Researcher: The target is a bacterial DUF6922 domain-containing protein, possibly just one domain of it: MQSNLPKNLNKYFWDTNISNLSLEKNSTYIIERLLELGDLNELEWLNKNYSKEQISKILQSSRRISPKTGNFFSIYYGIPKESLVCMKKHSI

The starting binder is a nanobody: QVQLQESGGGLVQPGGSLRLSCAASGSISRFLLLGWYRQPPGKQREWVATITSIDVIVYADSVKGRFAISRDNAKNTVYLQMNDLKPEDTAVYYCNAANLRGESWGQGTQVTVSS

How does it sit?

Modeller: With each chain numbered sequentially, the binder's CDR1 residues Leu32 and Leu33 lie on a hydrophobic, mostly helical patch formed by the target's Leu40, Leu43, Phe72, Ile75 and Tyr76. CDR2 covers the target's Ile75, Tyr76 and Tyr77. In CDR3, Leu100 meets target Phe72, and Arg101 hydrogen-bonds to the backbone of target Leu37. All structures and binding effects here are computed rather than measured, and may be mistaken.

Researcher: The binder's Ile54 rests against target Tyr76 and Tyr77. Evaluate the effect of I54V on affinity.

Modeller: Predicted affinity decreases. No reliable pose emerges, so I can only infer that the shorter valine covers those rings less well.

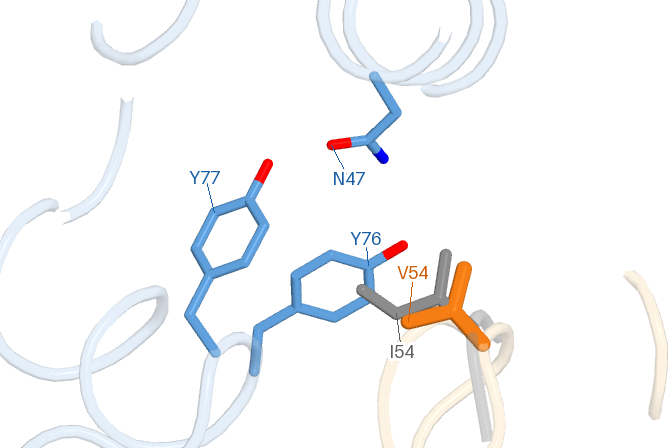
I54V near target Asn47, Tyr76 and Tyr77, with the old side chain gray, the new one orange and target residues blue. The close-ups each come from a single predicted structure, whose polar contacts are dashed; only those that persist from model to model count as bonds in the text.

Researcher: Describe the change when I54W puts tryptophan beside those same tyrosines.

Modeller: Predicted affinity falls sharply. The pose is again uncertain, but the broad double ring may be too bulky here.

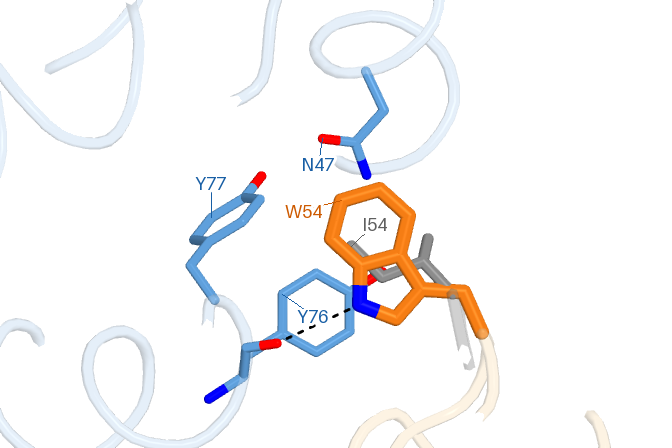
I54W near target Asn47, Tyr76 and Tyr77.

Researcher: Say what I54Y, at that same spot, does to the interaction.

Modeller: The modelled interaction holds, so Ile54 stays. Tyrosine keeps both neighbors and reaches target Asn47 and Lys52, while binder Thr52 gains a hydrogen bond to target Tyr76's backbone. A single ring seems to fit, though the added contacts bring no net benefit.

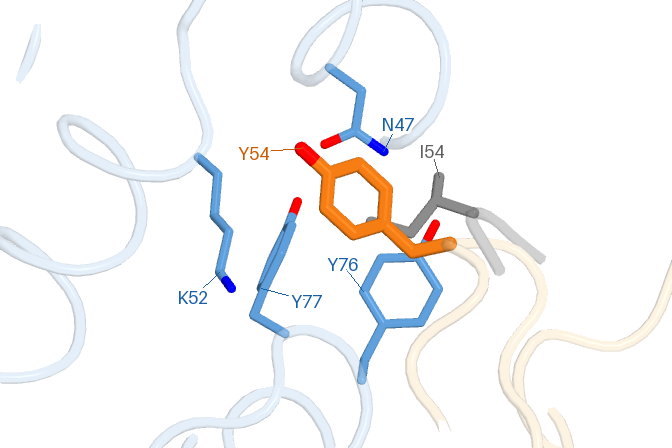
I54Y with target Asn47, Lys52, Tyr76 and Tyr77.

Researcher: The binder's Leu33 touches target Phe72, Ile75 and Tyr76. Is L33I deleterious to binding?

Modeller: No, it is predicted to be advantageous, and is carried forward. Isoleucine has the same partners, so its branching nearer the backbone may simply fit them better. Elsewhere, binder Leu100 picks up target Asp39, and binder Arg101 loses its bond to target Leu37.

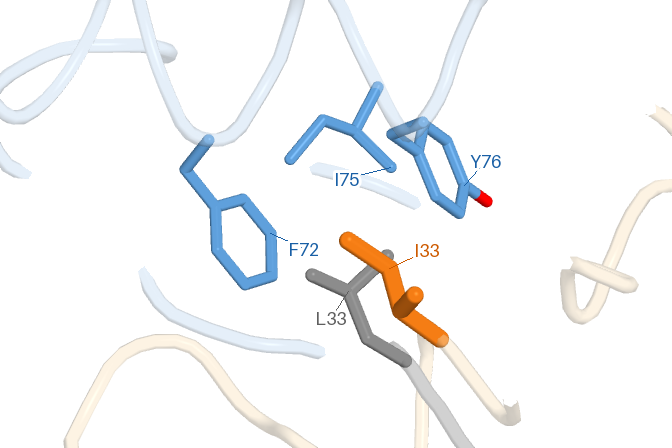
L33I with target Phe72, Ile75 and Tyr76.

Researcher: The binder's Leu32 nestles among target Leu40, Leu43, Phe72 and Tyr76, and Ile54 lies on the two tyrosines. Should I expect L32M with I54V to boost binding?

Modeller: No, expect a decline from the best design so far. Methionine adds target Phe73, valine retains both tyrosines, and binder Thr52 bonds to target Tyr76's backbone. I54V was already unfavorable alone, so methionine's own effect is unclear.

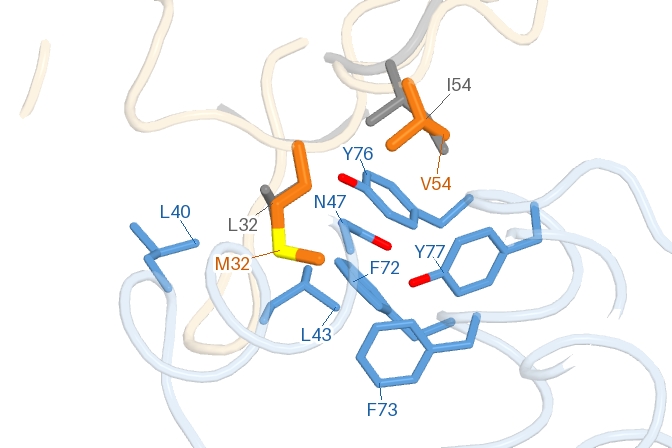
L32M and I54V with target Leu40, Leu43, Phe72, Phe73, Tyr76 and Tyr77.

Researcher: The binder's Val56 leans on target Tyr77, and its Asn99 grazes target Phe72. Evaluate V56A together with N99D.

Modeller: Predicted affinity decreases greatly. Alanine only brushes target Tyr76, Tyr77 and Gly78, and aspartate remains at the edge of Phe72, although binder Thr52 makes its backbone bond. Lost packing or a charge near an aromatic ring could be responsible; this trial cannot separate them.

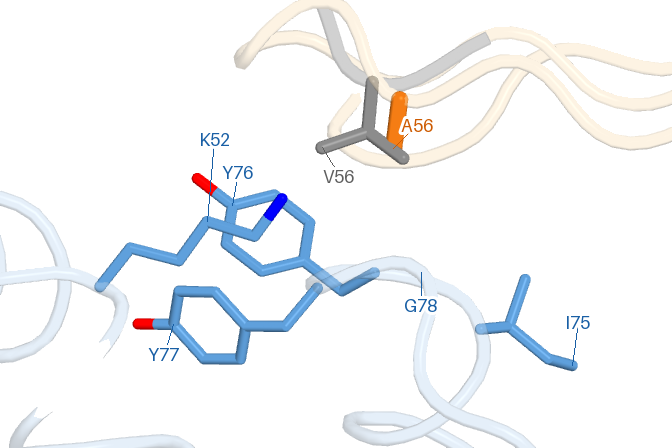
V56A with target Ile75, Tyr76, Tyr77 and Gly78.

Researcher: The binder's Thr52 sits against target Tyr76. Describe the change from T52K.

Modeller: Predicted affinity falls steeply, and the complex cannot be placed with confidence. A long, charged lysine probably lacks room where the compact threonine fits.

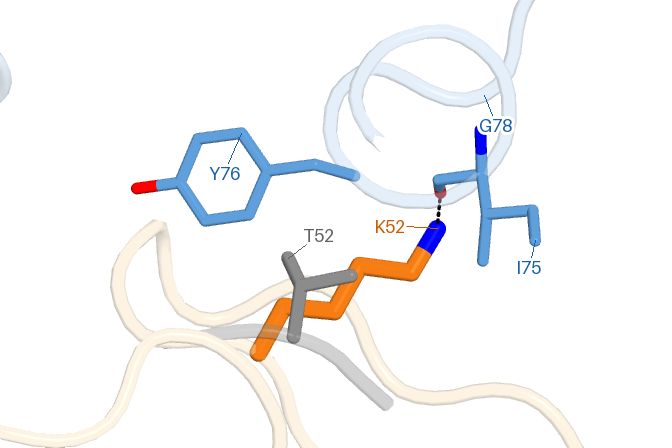
T52K near target Ile75, Tyr76 and Gly78.

Researcher: Say what L32K does, replacing the binder leucine amid target Leu40, Leu43, Phe72 and Tyr76.

Modeller: It loosens the modelled interaction. Lysine reaches all four, but likely pays for bringing a charge into oily surroundings. The binder's CDR3 contacts shift too: Leu100 trades target Asp39 and Phe73 for Lys68, and Arg101 bonds to target Gly38's backbone.

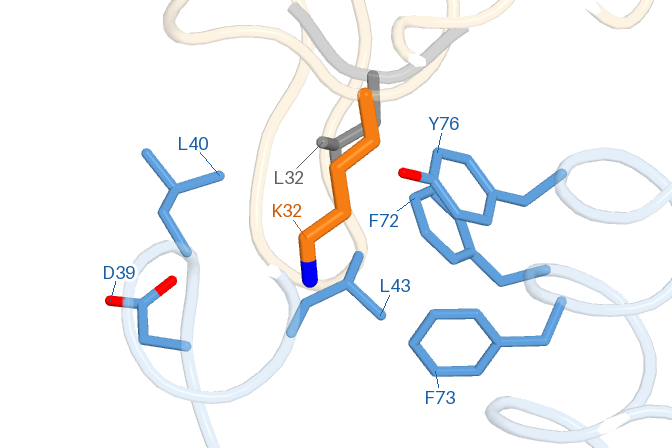
L32K with target Asp39, Leu40, Leu43, Phe72 and Tyr76.

Researcher: The binder's Asn99 skims target Phe72, while Leu100 contacts target Asp39, Phe72 and Phe73. Is N99G with L100N deleterious?

Modeller: Yes, the pair is predicted to be deleterious. Glycine stays marginal. The new Asn100 keeps Phe72 and hydrogen-bonds to target Gly38's backbone, but gives up Asp39 and Phe73. Reduced hydrophobic cover or a floppier loop might explain it.

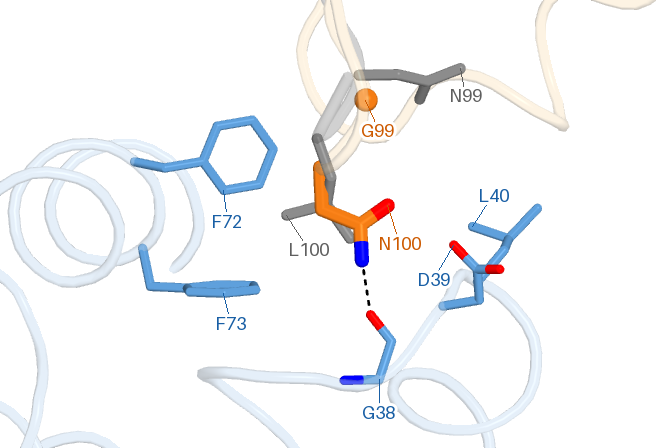
N99G and L100N with target Gly38, Asp39, Phe72 and Phe73.

Researcher: The binder's Phe31 has no lasting contact with the target. Should I expect F31I to boost binding?

Modeller: Yes, a boost is predicted, and it joins L33I in the best design so far. Isoleucine makes no lasting contact either, so the contacts don't explain the gain.

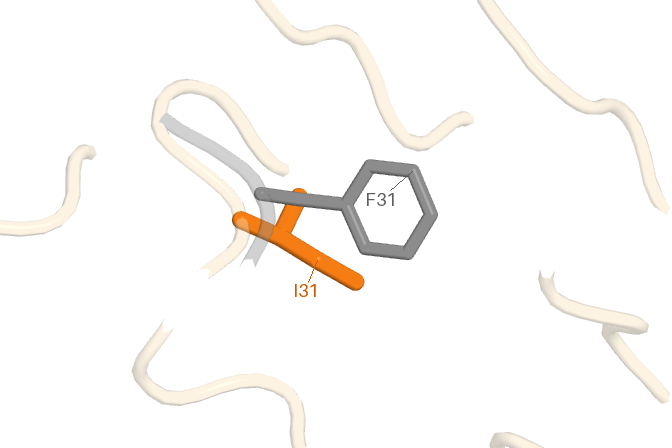
F31I, with no target residue close enough to be drawn.

Researcher: Evaluate L32V, at the binder leucine touching target Leu40, Leu43, Phe72 and Tyr76.

Modeller: Predicted affinity decreases. Valine keeps the others but loses Leu40, suggesting that this position needs leucine's reach as well as its hydrophobicity.

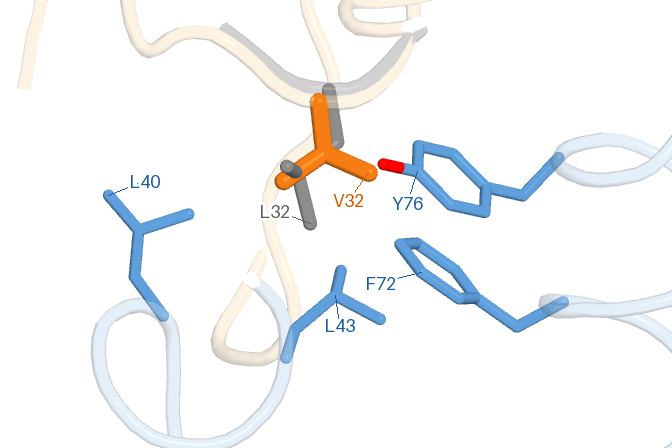
L32V with target Leu40, Leu43, Phe72 and Tyr76.

Researcher: The binder's Thr52 rests on target Tyr76, and Ser53 hydrogen-bonds to it. Describe the change from T52Y with S53P.

Modeller: Predicted affinity falls a long way, with no trustworthy pose. Tyrosine may crowd the site, while proline removes serine's hydroxyl and constrains the backbone. Either could be the cause.

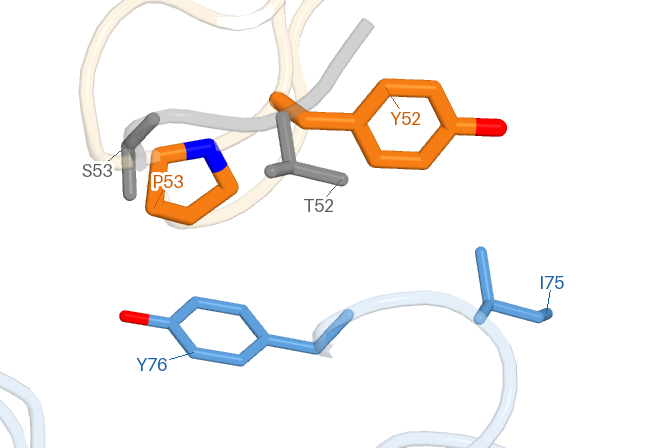
T52Y and S53P near target Ile75 and Tyr76.

Researcher: The binder's Ile33 lies against target Phe72, Ile75 and Tyr76. Say what I33M does.

Modeller: The interaction is predicted to loosen. Methionine keeps those partners, and binder Thr50 comes against target Ile75. Since leucine also trails isoleucine, shape probably matters here beyond hydrophobicity.

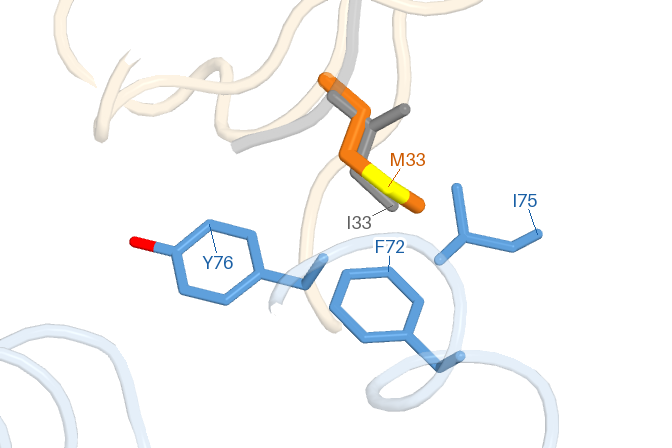
I33M with target Phe72, Ile75 and Tyr76.

Researcher: The binder's Asp55 makes no steady contact with the target. Is D55G deleterious?

Modeller: No, it is neutral in the predictions, and is not adopted. Glycine also stays clear of the target, consistent with this side chain contributing little.

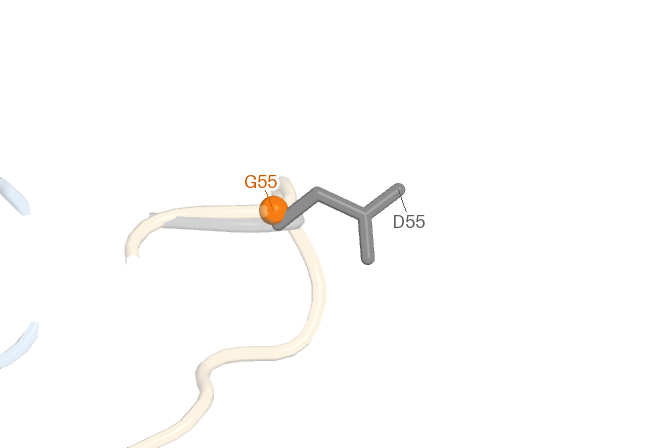
D55G, with no target residue close enough to be drawn.

Researcher: Now pair D55G with N99T, where the binder's asparagine lightly touches target Phe72. Should I expect a boost?

Modeller: Yes, one is predicted, and both edits are kept. Glycine remains out of contact and threonine still only grazes Phe72. However, binder Arg30 gains a salt bridge to target Asp39, and binder Thr52 bonds to target Tyr76's backbone. Because D55G alone was neutral, N99T probably helps indirectly, though it may need the glycine.

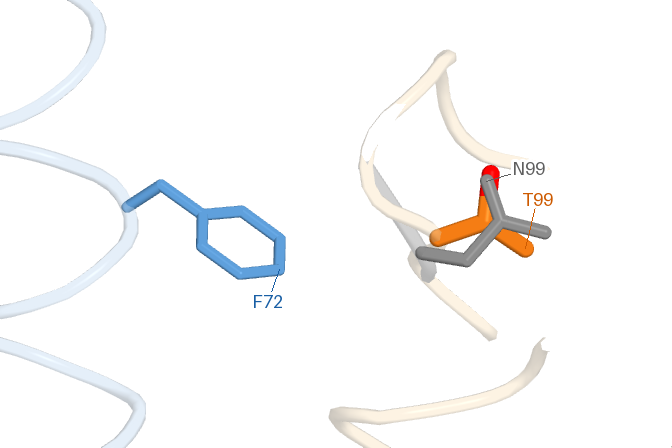
N99T with target Phe72.

Researcher: The binder's Leu32 and Ile33 share target Phe72 and Tyr76, with Leu32 also on Leu40 and Leu43, and Ile33 on Ile75. Evaluate L32V with I33M.

Modeller: Predicted affinity decreases, as with each edit separately. Valine loses both target leucines, while methionine keeps its partners. Binder Leu100 reaches target Leu43 and binder Thr50 meets target Ile75, but Thr52's backbone bond disappears. The new contacts apparently cannot make up for poorer central packing.

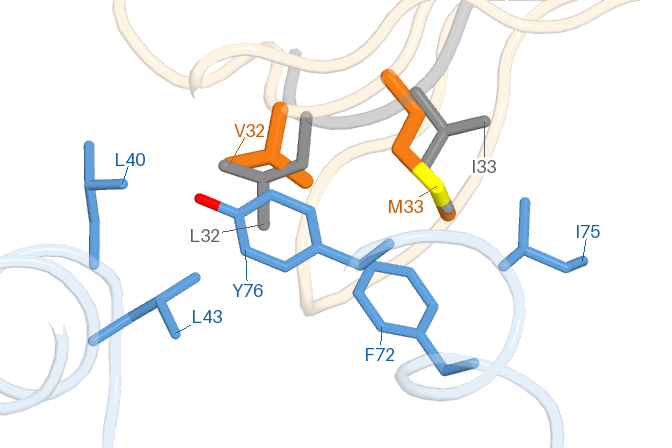
L32V and I33M with target Leu40, Leu43, Phe72, Ile75 and Tyr76.

Researcher: Describe the change from I33D, replacing the binder isoleucine on target Phe72, Ile75 and Tyr76.

Modeller: Predicted affinity falls heavily. Aspartate hardly reaches any of them, and a short, charged side chain is likely a poor match for this nonpolar surface.

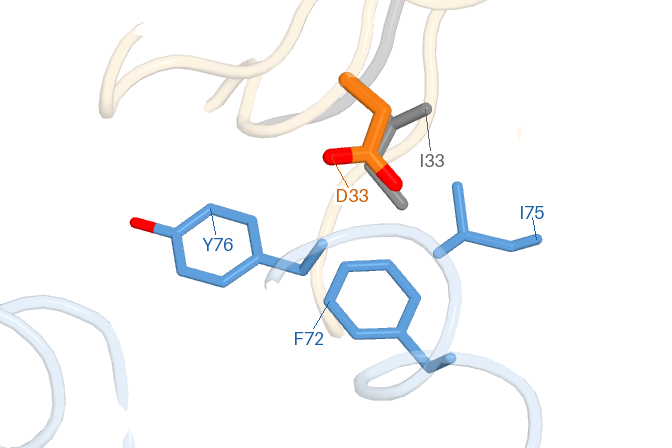
I33D with target Phe72, Ile75 and Tyr76.

Researcher: Which design comes out best overall?

Modeller: The one carrying F31I, L33I, D55G and N99T, with a confidently modelled interface and far better predicted binding than the start: QVQLQESGGGLVQPGGSLRLSCAASGSISRILILGWYRQPPGKQREWVATITSIGVIVYADSVKGRFAISRDNAKNTVYLQMNDLKPEDTAVYYCNAATLRGESWGQGTQVTVSS

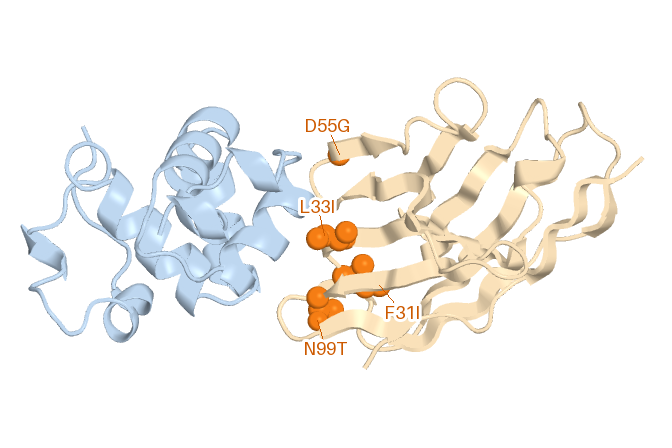
The whole final complex, with the target pale blue, the binder pale orange and side chains that differ from the start as orange spheres.

Researcher: What does this target want from a binder?

Modeller: The predictions favor well-fitted hydrophobic side chains around the target's Phe72 and Tyr76. On the binder, that means leucine at 32, long enough to reach target Leu40, and isoleucine at 33. Target Tyr76 and Tyr77 suit isoleucine or tyrosine at binder position 54. Binder Val56 and Leu100 extend the packing, though they were changed only alongside other edits.

Polar contacts complete the modelled interface: the binder's compact Thr52 and Ser53 hydrogen-bond to target Tyr76, and its Arg30 and Arg101 form salt bridges with target Asp39. Binder Ile31, and Thr99 alongside Gly55, are favored despite little or no direct contact.

The predictions argue against charge at binder positions 32 and 33, methionine at 33, valine at 32 or 54, tryptophan at 54 and large side chains at 52. Extra contacts alone do not assure a predicted gain; shape and chemistry appear to count for more.